The target is a bacterial ArsR family transcriptional regulator.

Target sequence: MHRPDEITRICRALAVETRMRILGHLRGGALCVGALAARLNVTQSAVSQHLRILRDAGLVSPDRRGYFIHYRLNEKALLDCAEVFRRKLLGFAKSAHNDATEKGGEKPCARRKASARSRRI

Starting binder sequence: MSERLRRFREVRDALARFIERQKASGASPEALQLARKAMGLLESIIDRLETGSDPEENIRYFRDIVRRLRAAVPDAADDEFFRLARRAV

Predicted starting complex, target first:
């Protein structure tokens, strides 16, 4: 599992619409800076800066083929991040809710602050 | 390699020559930027054809960029690049 600061860094990289759009365009295969700039209708300089941020977060990789460098998704990194994020969000949501519908939710530990109010914070 | 791949490589070579002619004639920054975007799309089309991946989305963008480029360079609208691009797509 990634350290908490790694997940935060990945989330910061994803929190910009243009970078999400770059990742979307890369779903069909690698693209060079020029192709991404054309698809997004932005400058190549802007695309290069976004790709550096995405690469530094481990979400894309350069792939030297032909005349230009192409970038591709790091599918493993994306899937690993999504699974970690899914587990965290489900854990946050389930602790306040799940124990009430299962038979095990009736025996809270006295030493443990398992009150529904504190878990909902 | 396929005939389609050969045609797009020919278009790439023609675009390179077109860009040099446009720089020499003082083409607008807009026209040169469109031409560079077209070159990026061509490189990705060629990459897709070489790897057996689907180039059609890149070709759709390329067709639009070429149309806009031709409108931006009316004095060069009959350049060989435009003829070769139409035949390749």

All structures here are computed, and every effect on binding is a prediction drawn from them rather than a measurement.

## Candidate 1: positions 36 and 44

Changing Arg36 to Asn and Ser44 to Ala, both in the binder's second helix, is predicted to diminish binding. In the starting design, Arg36 only grazes target Gln44, whereas Ser44 hydrogen bonds to target His70 and the backbone of target Cys32. The variant cannot be placed reliably on the target. Loss of the serine hydroxyl is a plausible cause, but the paired edits cannot be separated. The starting design remains the current lead.

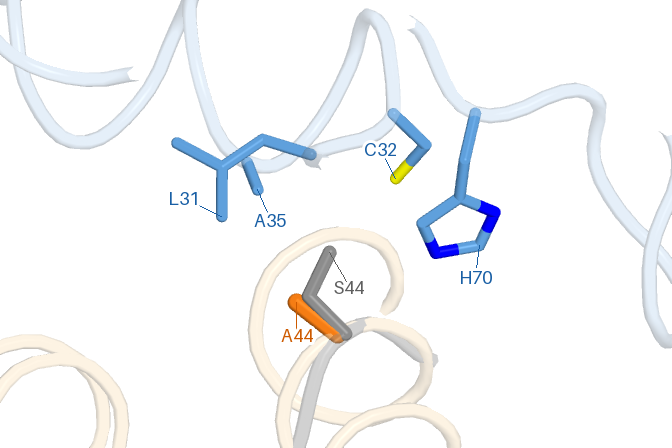
Ser44 to Ala, overlaid on the earlier pose near target Leu31, Cys32, Ala35 and His70, with the old side chain in gray, the new one in orange and target residues in blue. Dashes in these pictures mark polar contacts in a single prediction; some don't hold up in repeat predictions, and the text doesn't count them.

## Candidate 2: position 47

Asp47 to Tyr, in helix 2, is predicted to boost binding greatly. The aspartate forms a salt bridge with target Arg65 and rests against target His70. Tyrosine gives up the salt bridge, but lies against the target's Ala30, Asp63 and His70 and hydrogen bonds to its Asp63 and Arg72. A broad ring with a polar tip appears to suit this patch better than a short acid does. This candidate becomes the current lead.

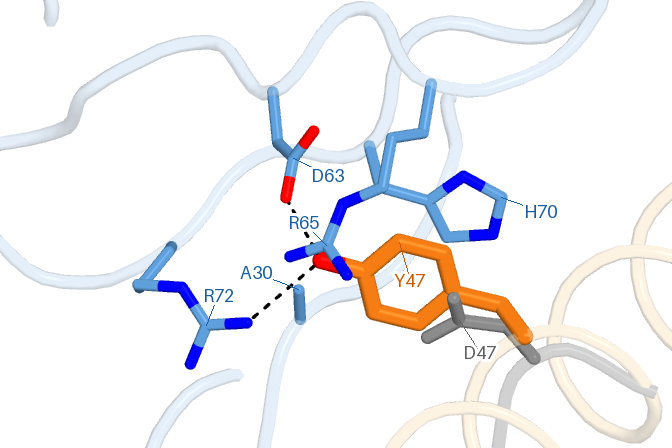
Asp47 to Tyr, with target Ala30, Asp63, Arg65, His70 and Arg72.

## Candidate 3: position 44

On its own, Ser44 to Ala is predicted to destabilize the complex severely, and no dependable pose emerges. Alanine differs from serine only by the missing hydroxyl, so the hydrogen bonds to the target's Cys32 backbone and His70 probably anchor helix 2. The current lead keeps Ser44.

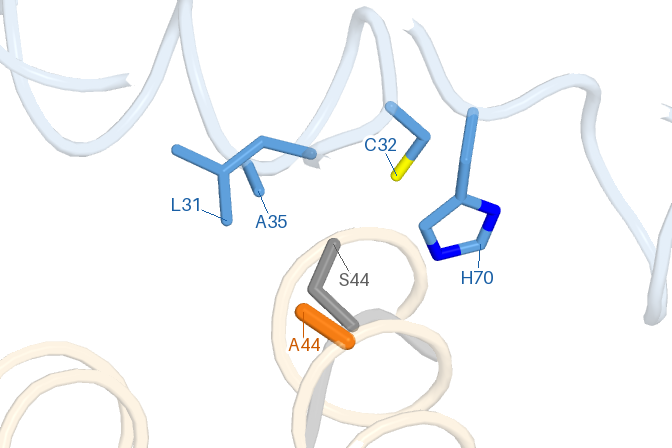
Ser44 to Ala, with target Leu31, Cys32, Ala35 and His70.

## Candidate 4: position 48

A large drop in binding is predicted for Arg48 to Lys, in helix 2. The arginine touches target Gly29 and hydrogen bonds to the backbone of Gly29 and Ala30 in a target loop, although it lies near the like-charged target Arg39. The lysine variant has no trustworthy placement. Lysine may keep the unfavorable charge while losing the flat guanidinium group that engages the loop. The edit is dropped.

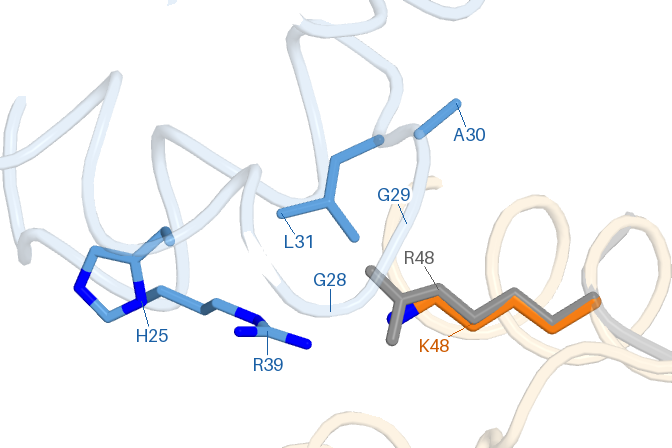
Arg48 to Lys, overlaid on the earlier pose near target Gly29, Ala30 and Arg39.

## Candidate 5: position 48

Arg48 to His is predicted to boost binding. Histidine retains the hydrogen bond to the backbone of target Ala30, though not the one to Gly29. Being mostly uncharged at neutral pH, it probably relieves repulsion from target Arg39 while still engaging the loop, which would also explain why it fares differently from lysine. His48 joins Tyr47 in the current lead.

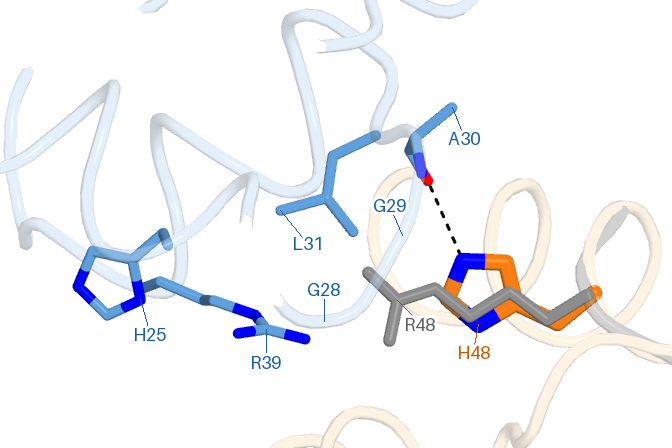
Arg48 to His, with target Gly29, Ala30, Leu31 and Arg39.

## Candidate 6: positions 12 and 57

Together, Arg12 to Val in helix 1 and Glu57 to Arg in helix 3 are predicted to diminish binding sharply. Arg12 has only marginal contact with target Tyr67, but Glu57 lies against target Arg39 and forms a salt bridge with it. The variant's position on the target is uncertain. Replacing that attraction with repulsion is the likelier cause, though neither edit is tested alone. Both are discarded.

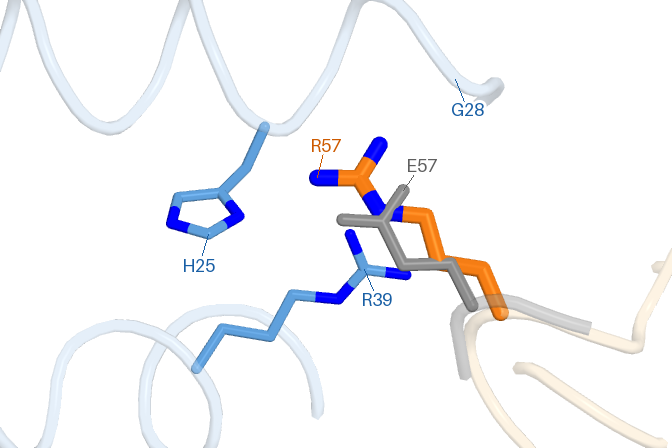
Glu57 to Arg, with target His25, Gly28 and Arg39.

## Candidate 7: positions 40 and 44

Combining Gly40 to Tyr with Ser44 to Ile, both in helix 2, is predicted to destabilize the complex greatly. Gly40 just brushes the target's Cys32, Gly34 and Ala35, and the variant yields no convincing pose. Tyrosine may be too large for this close approach, while isoleucine cannot make the serine's hydrogen bonds. Either could be responsible, and the current lead is unchanged.

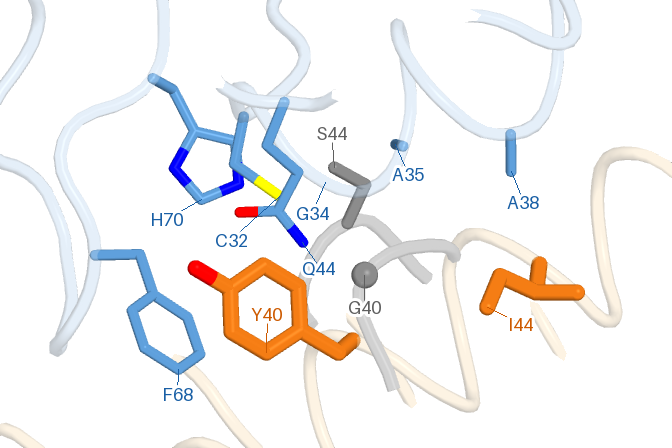
Gly40 to Tyr and Ser44 to Ile, with target Cys32, Gly34, Ala35, Phe68 and His70.

## Candidate 8: position 47

Tyr47 to Val is predicted to diminish binding substantially. Valine touches the target's Arg65 and His70, but loses contact with Ala30 and the hydrogen bonds to Asp63 and Arg72. Binder Met39 gains contact with target Phe68, and binder Thr51 with target Arg65, yet these apparently cannot make up for the tyrosine's reach and hydroxyl. Tyr47 stays.

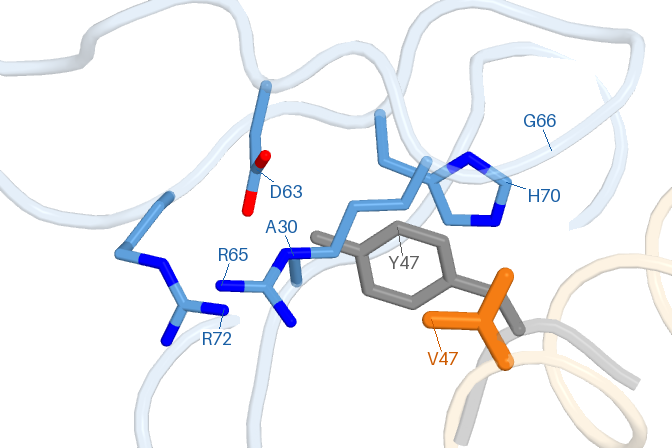
Tyr47 to Val, with target Ala30, Asp63, Arg65, His70 and Arg72.

## Candidate 9: position 47

With Tyr47 to Leu, the complex is predicted to be strongly destabilized. Like valine, leucine meets the target's Arg65 and His70 without hydrogen bonding, and here the binder also shifts on the target. The two results suggest that aliphatic bulk is no substitute for the ring and its polar tip. The current lead again keeps tyrosine.

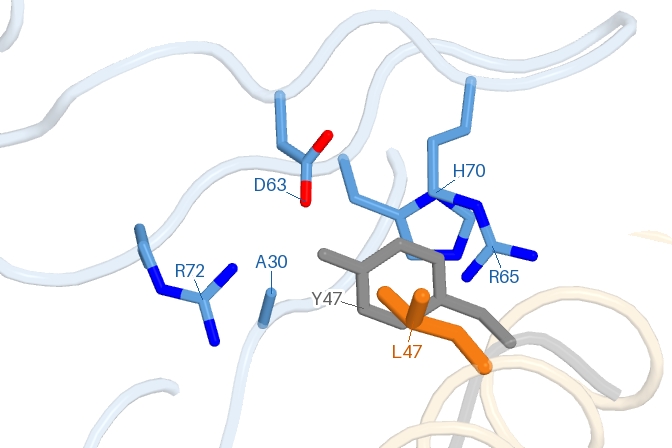
Tyr47 to Leu, with target Ala30, Asp63, Arg65, His70 and Arg72.

## Candidate 10: positions 37 and 43

Lys37 to Trp and Glu43 to Ala, both in helix 2, are jointly predicted to stabilize the complex. The lysine touches target Ala38 and hydrogen bonds to target Asn41. Tryptophan spreads over the target's Ala37, Ala38, Asn41 and Val42, and hydrogen bonds to the Val42 backbone instead. At position 43, alanine maintains the glutamate's contact with target Phe68.

The indole's wider coverage is an attractive explanation, but removing a charge beside the phenyl ring could also help, and no variant separates the two. Both edits enter the current lead.

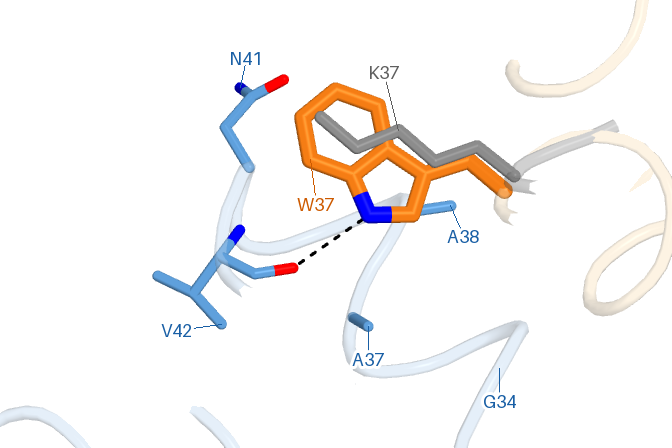
Lys37 to Trp, with target Gly34, Ala37, Ala38, Asn41 and Val42.

## Candidate 11: position 75

Asp75 to Glu is predicted to leave binding essentially unchanged. Neither residue makes lasting contact with the target from this binder loop, and the charge is conserved. The edit is not carried forward.

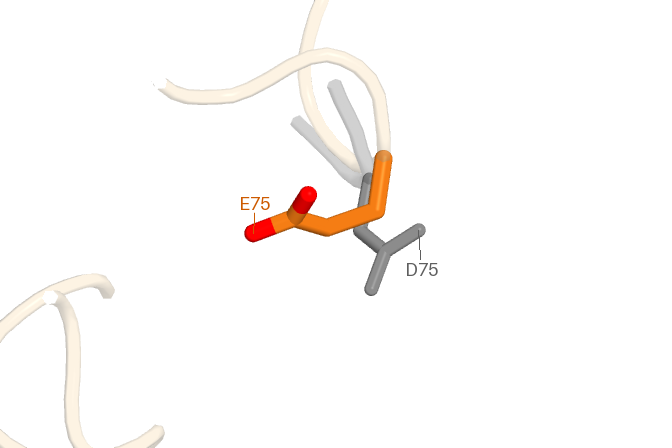
Asp75 to Glu, with no target residue near enough to draw.

## Candidate 12: positions 56 and 61

Little change in stability is predicted for Glu56 to Ser with Tyr61 to Phe, both in helix 3. Position 56 has no consistent target contact before or after. Phenylalanine rests against target Arg39 as tyrosine does, suggesting that the ring matters more here than the hydroxyl. The current lead stands.

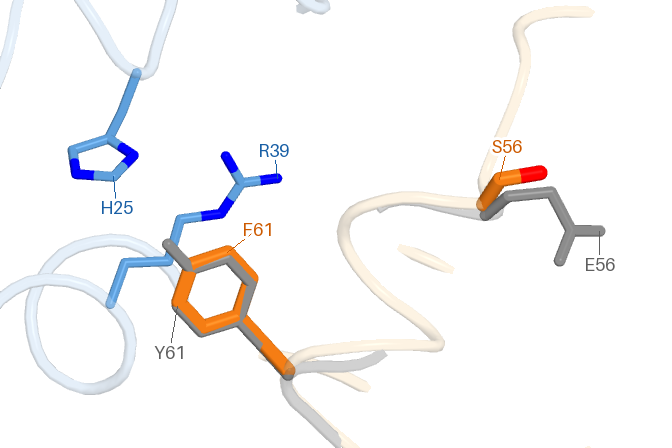
Tyr61 to Phe and Glu56 to Ser, with target His25 and Arg39.

## Candidate 13: positions 51 and 61

Pairing Thr51 to Arg, in helix 2, with Tyr61 to Phe is predicted to have about no net effect on binding. Threonine only skims target Arg65. Arginine forms a salt bridge with target Asp63 but brings its charge close to Arg65, so attraction and repulsion may cancel. Phe61 preserves the contact with target Arg39, and binder His48 gains contact with target Ala30. Neither edit is retained.

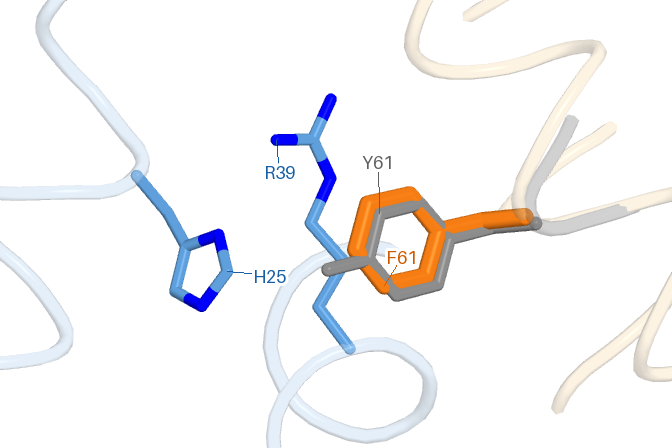
Tyr61 to Phe, with target His25 and Arg39.

## Candidate 14: position 1

Met1 to Pro is predicted to leave the complex about as stable as before. Neither side chain engages the target consistently from the binder's N-terminus, and the current lead keeps methionine.

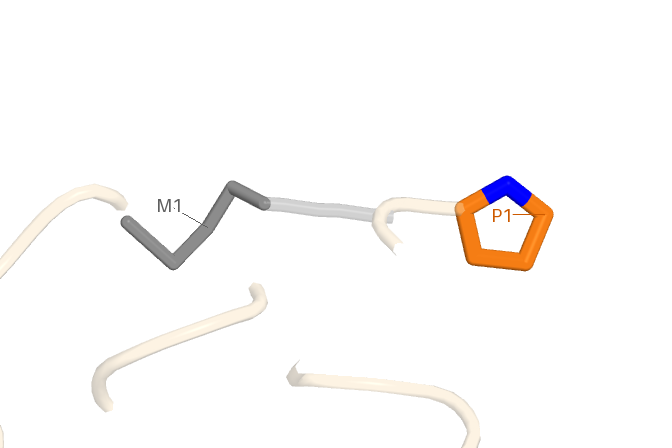
Met1 to Pro, with the old binder overlaid on the new pose and no target residue near enough to draw.

## Candidate 15: position 58

Asn58 to Tyr, in helix 3, is predicted to diminish binding markedly. Asparagine hydrogen bonds to target Arg39, whereas tyrosine bonds to the backbone of target Gly28 and leans on target Leu31. Neighboring binder Glu57 also loses its close packing against Arg39. The ring seems to disturb the binder's hold on that arginine by more than its new contacts repay. Asn58 is kept.

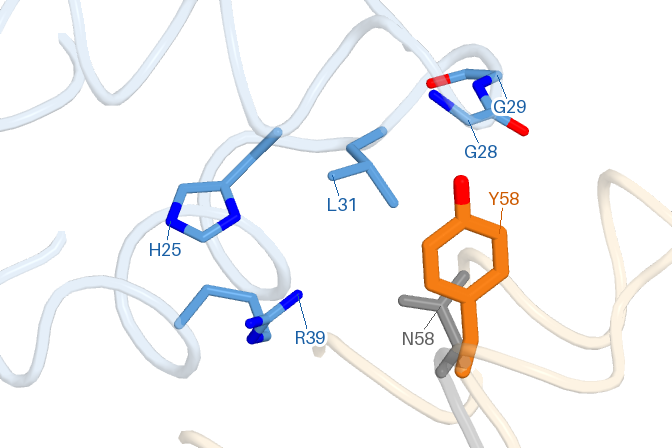
Asn58 to Tyr, with target Gly28, Leu31 and Arg39.

## Candidate 16: positions 44 and 47

Ser44 to Gly with Tyr47 to Met is predicted to destabilize the complex severely, leaving no credible pose. Glycine cannot supply the serine's bonds to the target's Cys32 and His70, and methionine lacks the hydroxyl that bonds to target Asp63. The result agrees with earlier single edits at both positions, but cannot be divided between them. Both edits are set aside.

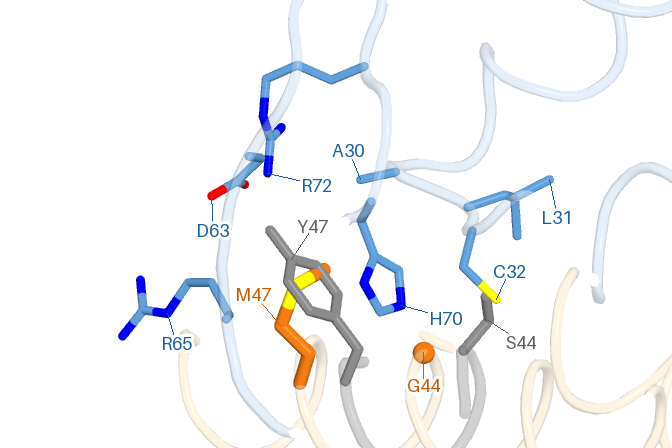
Tyr47 to Met and Ser44 to Gly, with target Ala30, Cys32, Asp63 and His70.

## Candidate 17: position 40

Gly40 to Phe is predicted to diminish binding greatly. Where glycine has only slight contact, the ring presses against the target's Cys32, Gly34, Gln44 and Phe68, and binder His48 gains contact with target Ala30. However, binder Trp37 loses its contacts with the target's Ala37 and Val42, including the backbone hydrogen bond. The added bulk probably props this part of helix 2 away from the target. Gly40 remains.

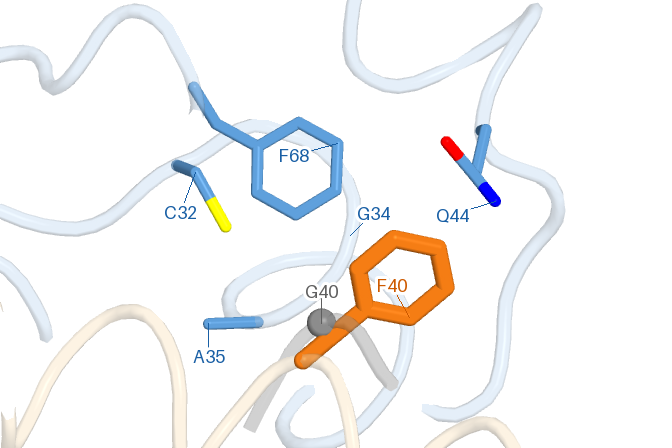
Gly40 to Phe, with target Cys32, Gly34, Ala35, Gln44 and Phe68.

## What the predictions favor

The best design is candidate 10, which carries Lys37 to Trp, Glu43 to Ala, Asp47 to Tyr and Arg48 to His. It is predicted to bind far better than the starting design, and its interface is modeled with confidence.

Final binder sequence: MSERLRRFREVRDALARFIERQKASGASPEALQLARWAMGLLASIIYHLETGSDPEENIRYFRDIVRRLRAAVPDAADDEFFRLARRAV

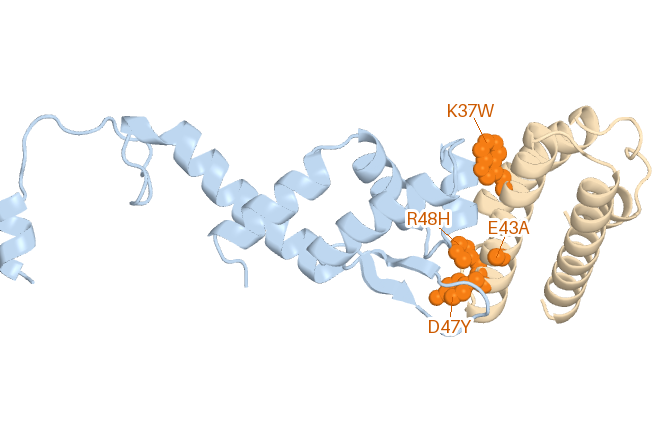
The whole final complex, with the target in pale blue, the binder in pale orange and side chains that differ from the start as orange spheres.

Binder helix 2 carries most of the interface. The predictions favor serine at 44, bonding to the target's Cys32 backbone and His70, and tyrosine at 47, covering the target's Ala30 and His70 and bonding to its Asp63. Position 48 prefers a largely neutral hydrogen-bonding residue, histidine, beside the target's Gly29 and Ala30. Tryptophan at 37, lying over the target's Ala37, Ala38, Asn41 and Val42, is favored as a pair with alanine at 43, against target Phe68. Binder Leu41, never varied, adds nonpolar contact with the target's Ala35 and Ala38.

Helix 3 surrounds target Arg39 with an acid at 57, a compact polar residue at 58 and an aromatic ring at 61, while binder Arg68 hydrogen bonds to target Asn41. The predictions argue against a large ring at 40 or 58, loss of the hydroxyl at 44, aliphatic residues at 47 and lysine at 48. More tentatively, they also disfavor positive charge at 57, next to target Arg39.